# Designing an antibody Fv against ribosomal protein uL23

The starting design was an antibody Fv directed at uL23, a protein of the bacterial large ribosomal subunit.

Target: MKTYSTIIRPILTEKSSMLQNGGQYSFEVRRDATKIDIKNAVKEIYGADVDKVTISILPKKTRLVGRGREITKRQVTKKAIVTLKAKKTIDPLKVKETKK

Starting design: VH: QVQLVQSGAEVRKPGASVKVSCKASGDTSRYAEVSWVRQAPGQGLEWMGGIMIYIGETNYAQAFQGRVTITANESTSTAYMELSSLRSEDTAIYYCARNVFFGYYFLYWGAGTLVTVSS VL: DIQMTQSPSTLSASIGDRVTITCRASEGIYNLLAWYQQKPGKAPKLLIYKASSLASGAPSRFSGSGSGTDFTLTISSLQPDDFATYYCQQFSGYTATFGGGTKLEIK

Predicted starting complex, target first:
């Protein structure tokens, strides 16, 4: 059994929450994830059918510290924005247990 | 429902290490994250770190970076926290805590493991 | 790490009072904040998540509000069971931070 997941975690920000009003949900995904992989993962995890997936690569974020050294604030990440069919909604955190 | 069962109380001398376990049972999701939170006598809650079990990635509070190691065995549903270079200030109750799904907010808590560090 | 400043540290109140506890984050955390209740000798219990969502099993007299950096927990009519210590906790990004706690005592 694989110990890895196509979806790493939901991205929850004010911006991503505004997209949810239009049925769009943001996720951090594995760097090798394809659009098909992401559609399948959303169906498996949330039971929702996906209309469209948009992928973007967030560049590595660093900052300078003393003596010109760099430290990494954020590694390169792959972001996916998923549009659900028929304006379905999901709770990315699924805090309420949905399995009874 | 999820039940978290922690290992028993520990006594250690300064400079030693301690490893505490947390076994989950019940209706658990593989997408859950497990955290360790401690509370010294009369003090508040302090998050130490956590592990995303489903991908094996860990994150640690800055104060514990370099001293804490969090691991998990997905097949046994058990998480572990090891704290090294113990000091008397590390005397505390150590809780494991988790959600049934993504996120570092904590719906389920273990009963706690008392770790006493004394000479 | 994001700092969480909770106030007051101690609050005295009577049964039936409306009680308000505040929490301030050192940077914006959107609505990614939880509130916990803890009684002596017990593990904390989740009351509120995502700033305002009531957790399963939490009494409806508890409510949360706020977004960004300033958050409030309100108990609409204090009951005897509510005398406890309350903690806020941010879960923005990959880490968590607890506030210092508010001990709610009987007046």
């Amino acid at each position: 059994m694989k110990t890895y997941s196509t979806i790493i975690r939901p991205i929850l920000t004010e911006k991503s929450s505004m997209l949810q009003n239009g049925g769009q949900y943001s996720f951090e995904v594995r760097r090798d994830a394809t659009k098909i992989d992401i559609k399948n993962a959303v169906k498996e995890i949330y039971g929702a059918d996906v209309d469209k997936v948009t992928i973007s690569i967030l560049p590595k974020k660093t900052r300078l510290v003393g003596r010109g050294r760099e430290i990494t604030k954020r590694q390169v990440t792959k972001k996916a924005i998923v549009t659900l069919k028929a304006k379905k909604t999901i709770d990315p955190l699924k805090v309420k247990e949905t399995k009874k | 429902q999820v039940q978290l069962v922690q290992s028993g109380a520990e006594v250690r001398k300064p400079g030693a290490s301690v490893k505490v376990s947390c076994k989950a049972s019940g209706d658990t999701s593989r997408y859950a994250e497990v955290s360790w939170v401690r509370q010294a006598p009369g003090q508040g809650l302090e998050w130490m770190g956590g592990i995303m079990i489903y991908i094996g990635e860990t994150n640690y509070a800055q104060a514990f970076q370099g001293r804490v190691t969090i691991t998990a065995n997905e097949s046994t549903s058990t998480a572990y926290m090891e704290l090294s270079s113990l000091r008397s200030e590390d005397t505390a109750i150590y809780y494991c805590a988790r959600n049934v799904f993504f996120g570092y907010y904590f719906l389920y808590w273990g009963a706690g493991t008392l770790v006493t560090v004394s000479s | 790490d994001i700092q969480m400043t909770q106030s007051p540290s101690t609050l005295s109140a009577s049964i039936g009072d409306r009680v308000t506890i505040t929490c301030r984050a050192s940077e914006g955390i959107y609505n990614l904040l939880a509130w916990y209740q803890q009684k002596p000798g017990k593990a904390p219990k989740l009351l509120i998540y995502k700033a305002s969502s009531l957790a399963s099993g939490a009494p409806s007299r508890f409510s949360g509000s706020g977004s960004g950096t300033d958050f409030t927990l309100t108990i609409s009519s204090l009951q005897p069971d509510d005398f406890a210590t309350y903690y806020c906790q941010q879960f923005s990004g990959y880490t968590a931070t607890f506030g210092g706690g508010t001990k709610l005592e009987i007046k």

All structures and binding effects here were computed, and none was measured. Numbering runs sequentially along each chain. Binder residues carry a VH or VL label, and unlabelled residues belong to the target.

In the starting model, VH Tyr54 and VH Ile55 of CDR-H2 lay against the strand residue Ile8. In CDR-H3, VH Phe102 covered Arg9 and Pro10, while VH Phe101 reached Ile45, Tyr46, Leu93 and Lys94. VL Tyr30 and VL Leu32 met the stretch from Leu12 to Ser17. VL Lys50 formed a salt bridge with Asp91, and VL Tyr94 hydrogen-bonded to Arg9 and Glu28. This design was the first incumbent, the running best on which each variant was built and against which it was judged.

Variant 1. VH R30S with VH Y54L was predicted to be deleterious. In CDR-H1, VH Arg30 had only grazed the target, and serine made no lasting contact. VH Tyr54 had hydrogen-bonded to the Ile8 backbone, which a leucine side chain cannot do. The leucine settled against Tyr4 as the Fv shifted, and the missing bond plausibly contributed to the loss.

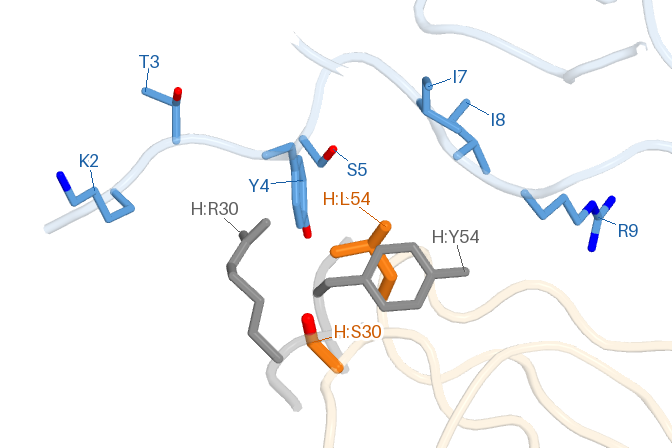
VH Y54L and VH R30S near Tyr4 and Ile8, with old side chains gray, new ones orange and target residues blue. Each close-up shows one of several predicted models, with close polar atoms joined by dashes; a bond that most other predictions lack is treated as absent in the text.

Variant 2. VH Y31F, VH V100I and VL Y94N gave a predicted loss. VH Phe31 gave up the tyrosine's contact with Ile45, and VH Ile100 lost the valine's faint contact with Lys94 and Val95. In CDR-L3, VL Asn94 still bonded to Arg9 but no longer to Glu28, perhaps being too short to span both. The Fv also moved, so the cost could not be assigned to one edit.

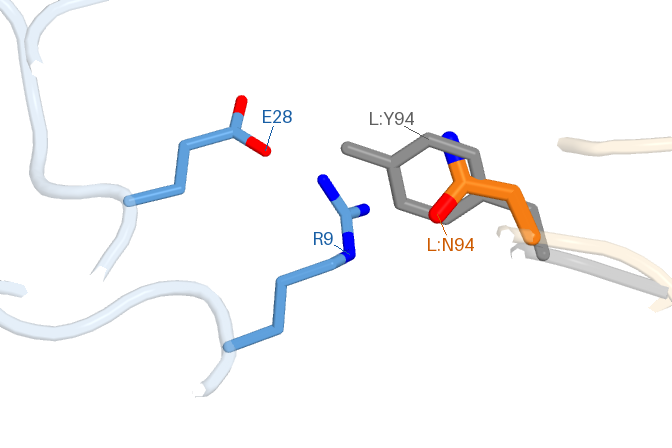
VL Y94N beside Arg9 and Glu28.

Variant 3. The combination of VH V100I, VH Y105F and VL Y30T was computed to be unfavorable. VH Ile100 rested against Val95, and VH Phe105 traded Val95 for Leu93. In CDR-L1, VL Tyr30 had covered Thr13, Glu14 and Ser17 and hydrogen-bonded to the last, whereas the small threonine held none of them. VL Tyr94 also lost both hydrogen bonds, so weaker VL contact was a likely cause.

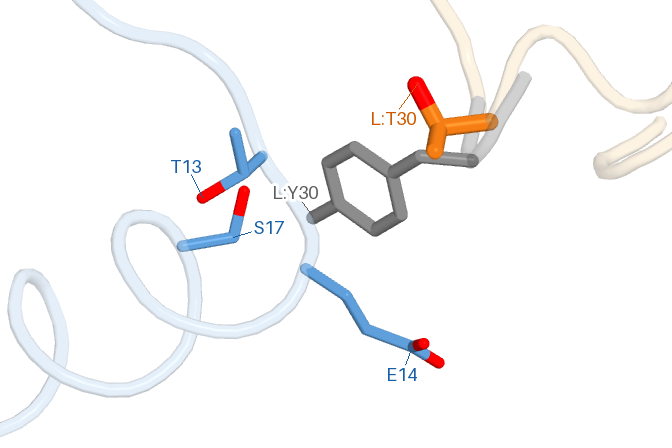
VL Y30T with Thr13, Glu14 and Ser17.

Variant 4. Pairing VH Y54H with VH G103Y brought a predicted loss. One edit changed the ring bonded to the Ile8 backbone, and the other added bulk at a CDR-H3 glycine that had not engaged the target. The complex could not be modelled reliably, so no contacts were available to explain the result.

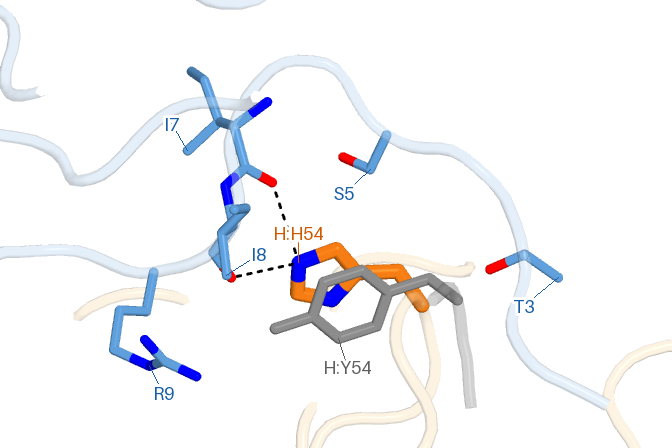
VH Y54H near Ile7, Ile8 and Arg9.

Variant 5. VH I55V, VH F102K and VL L32E were predicted to be deleterious. The Fv settled differently, and VH Val55 left Ile8 for the target's Arg30. VH Lys102 met Ile8, partly through a backbone hydrogen bond, in place of the ring's contact with Arg9 and Pro10. VL Glu32 exchanged the leucine's contact with Leu12 for a salt bridge to Arg9. The new polar bonds apparently did not repay the lost nonpolar contact.

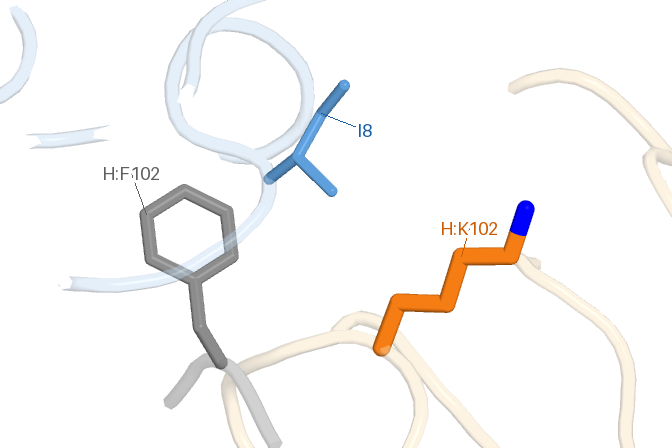
VH F102K beside Ile8, with the old binder laid onto the new pose.

Variant 6. VH Y54L, VL K50V and VL Y94E produced a predicted loss. VH Leu54 lay against Ser5, without the bond to Ile8. In CDR-L2, VL Val50 could not pair with Asp91 and only brushed Leu93. VL Glu94 might have attracted Arg9 but engaged nothing, possibly because acidic Glu28 lay nearby. Each edit removed a polar link, and any could have mattered.

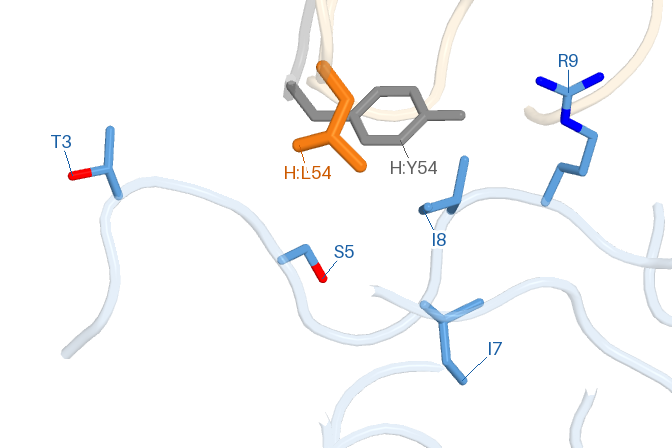
VH Y54L near Ser5 and Ile8.

Variant 7. For VH Y105H, VL G93L and VL Y94F, the predicted loss was large. The edits altered a ring touching Val95, enlarged a glycine beside Arg9, and removed the hydroxyl with which VL Tyr94 could bond to Arg9 and Glu28. No dependable binding mode emerged, leaving the cause uncertain.

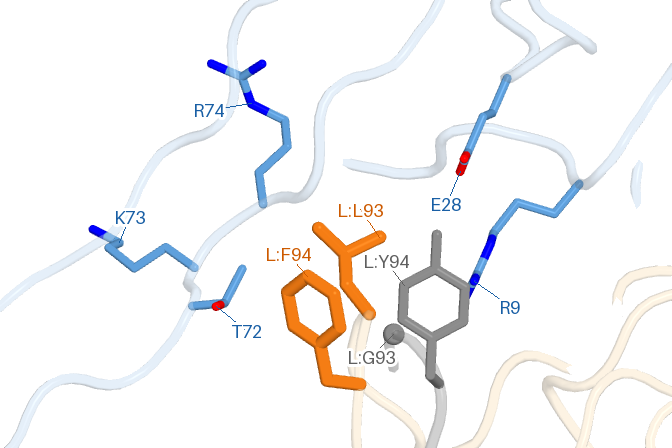
VL Y94F and VL G93L near Arg9 and Glu28.

Variant 8. VH F102L with VL Y94W was computed to be strongly unfavorable. Both original rings had rested against Arg9. Leucine lacks a flat aromatic face, and tryptophan is bulkier than tyrosine and has no hydroxyl. Either change might have disturbed that site, but the modelled placement was too uncertain to tell.

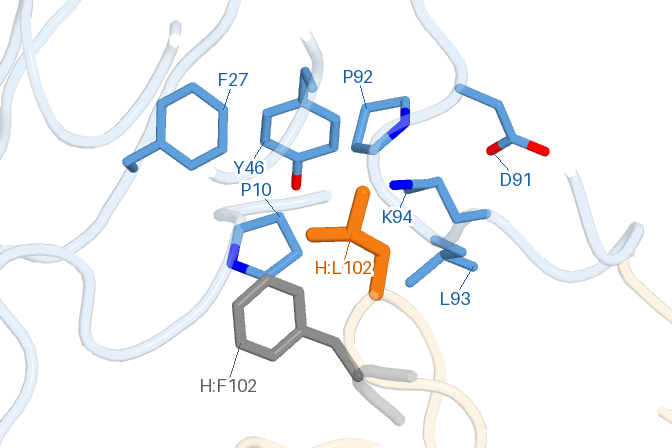
VH F102L near Pro10 and Leu93, with the variant laid onto the earlier design's pose.

Variant 9. VH F101A, VH G103Y and VL G93T were predicted to be beneficial, and this variant became the incumbent. VH Ala101 surrendered the phenylalanine's broad contacts and touched only Val95. VH Tyr103, replacing an unengaged glycine, spread across Arg9, Pro10, Leu12 and Leu93 and hydrogen-bonded to the Pro10 backbone. VL Thr93 gained a backbone hydrogen bond with Arg9, while VL Tyr94 lost its bond to that residue. Since G103Y had also appeared in the unsuccessful variant 4, shrinking VH Phe101 may have let the Fv move and seat the new ring.

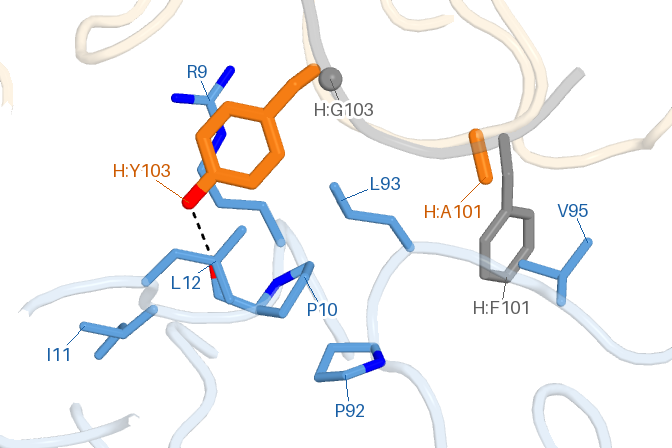
VH F101A and VH G103Y among Arg9, Pro10, Leu12, Leu93 and Val95.

Variant 10. VH A101Y, VH Y103G and VH L107K led to a predicted loss. VH Tyr101 added Leu93 and Lys94 to the alanine's contact with Val95, but VH Gly103 abandoned the patch around Pro10. VH position 107 stayed clear of the target with either side chain. The comparison suggested that a ring was worth more at VH 103 than at VH 101.

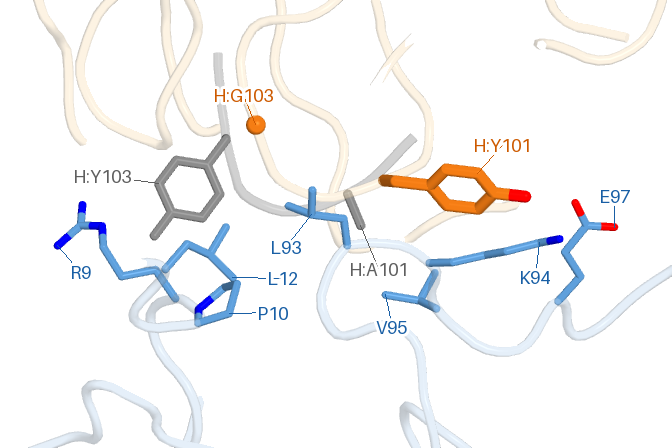
VH A101Y and VH Y103G near Pro10, Leu12, Leu93 and Val95.

Variant 11. VH Y54H with VH A101S was computed to be favorable, and both edits passed into the new incumbent. Where the tyrosine had bonded to the backbone of Ile8 alone, VH His54 bonded to that of both Ile7 and Ile8 and leaned on Tyr4. VH Ser101 kept the Val95 contact and added Leu93, including a hydrogen bond to its backbone. Both side chains seemed suited to exposed main chain, although their contributions were not separated. Y54H had also been part of variant 4, so any benefit probably depended on its context.

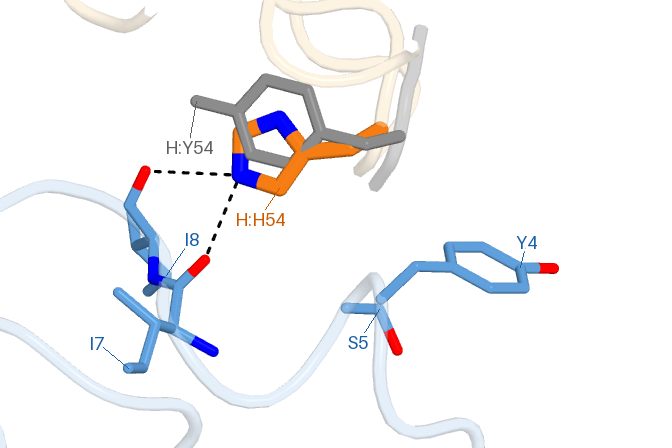
VH Y54H beside Tyr4, Ile7 and Ile8.

Variant 12. VH Y31A, VL K50R and VL T93W were predicted to be deleterious. VH Ala31 kept Tyr4 but no longer reached Ile45. VL Arg50 preserved the lysine's contacts with Asp91 and Leu93, and VL Trp93 retained the backbone bond with Arg9 while adding Lys73. VH Ile55 and VH Phe102 both lost Ile8, so thinner nonpolar contact on the VH side may have been responsible.

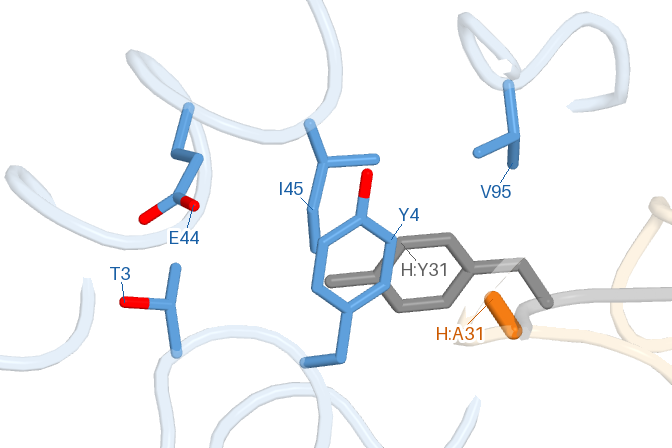
VH Y31A near Tyr4 and Ile45.

Variant 13. A predicted loss followed VH Y103F and VL Y49D. VH Phe103 covered the same residues as the tyrosine but could not hydrogen-bond to the Pro10 backbone. In the framework, VL Tyr49 had only skimmed Lys94, and aspartate stayed out of contact. The missing hydroxyl was the simplest explanation, though the framework edit could have contributed.

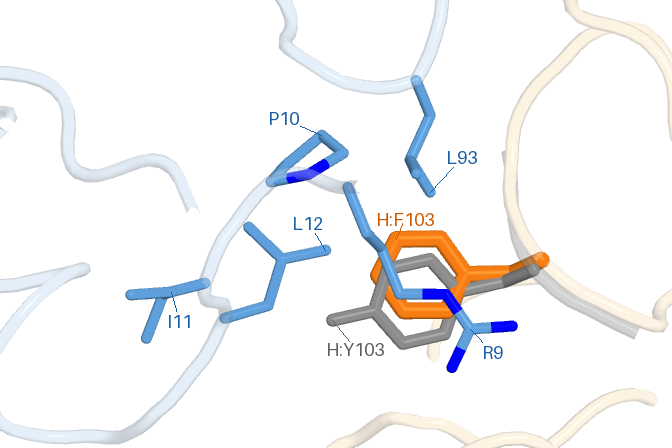
VH Y103F against Arg9, Pro10, Leu12 and Leu93.

Variant 14. VH I55Y with VL Y94D was predicted to be strongly deleterious. VH Ile55 had fitted against Ser5 and Ile8, where tyrosine may have been too large. VL Asp94 put a negative charge where a ring had touched Arg9 and bonded to Glu28. Without a trustworthy model of the complex, both explanations remained conjecture.

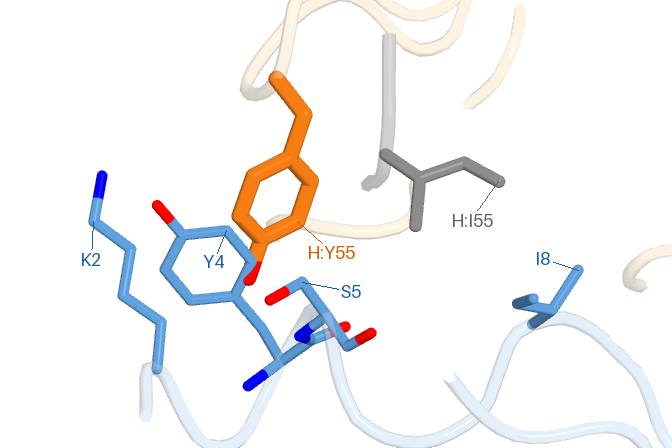
VH I55Y near Ser5 and Ile8, with the variant laid onto the earlier design's pose.

Variant 15. VH E33W, VL Y30K and VL Y94W gave a large predicted loss. In CDR-H1, VH Trp33 forfeited the glutamate's salt bridge to Arg9. VL Lys30 only grazed Leu12 and Ser17, without the tyrosine's hydrogen bond. VL Trp94 touched Arg9, Pro10 and Leu93 but lost the bond to Glu28. The added aromatic surface apparently could not replace these polar anchors.

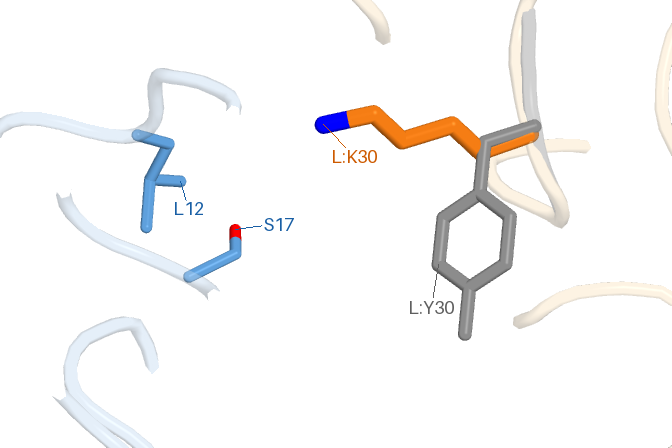
VL Y30K near Leu12 and Ser17, with the old binder laid onto the new pose.

The best design overall was variant 11, which carried VH Y54H, VH F101S, VH G103Y and VL G93T relative to the start. It was predicted to be far better than the starting design, and its interface was modelled with confidence.

Final design: VH: QVQLVQSGAEVRKPGASVKVSCKASGDTSRYAEVSWVRQAPGQGLEWMGGIMIHIGETNYAQAFQGRVTITANESTSTAYMELSSLRSEDTAIYYCARNVSFYYYFLYWGAGTLVTVSS VL: DIQMTQSPSTLSASIGDRVTITCRASEGIYNLLAWYQQKPGKAPKLLIYKASSLASGAPSRFSGSGSGTDFTLTISSLQPDDFATYYCQQFSTYTATFGGGTKLEIK

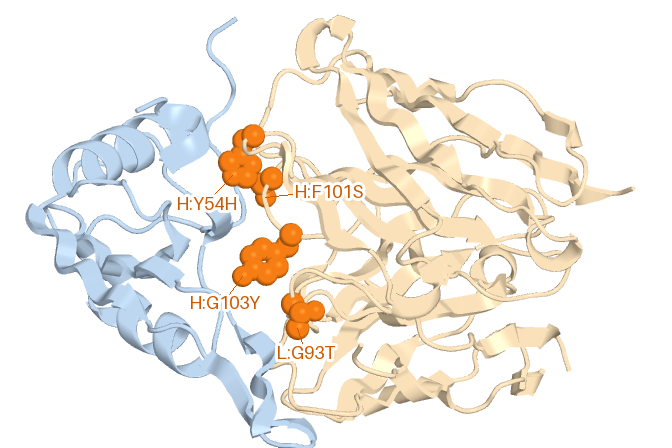
The whole final complex, with the target pale blue, the binder pale orange and the side chains that differ from the start as orange spheres.

For this target, the predictions favored aromatic cover around Arg9 and Pro10, combined with hydrogen bonds to exposed backbone. Phenylalanine at VH 102 and tyrosine at VH 103 supplied the cover, and a small polar residue at VH 101 met the Leu93 backbone. Around Tyr4, Ile8 and Ile45, the preferred set was histidine at VH 54, isoleucine at VH 55 and tyrosine at VH 31. Arg9 was further held by glutamate at VH 33 and a backbone bond with VL Thr93. The remaining anchors were a positive charge at VL 50 for Asp91, leucine at VL 32 for Leu12, and tyrosines at VL 30 and VL 94 for Ser17 and Glu28.

The predictions argued against removing the rings at VH 102, VH 103 or VL 30, and against trading hydrogen-bonding groups for purely nonpolar ones. Above all, they favored keeping VL Tyr94, since every variant that replaced it lost ground, including all those with large losses. Because edits always came in groups, these preferences remained inferences about combinations.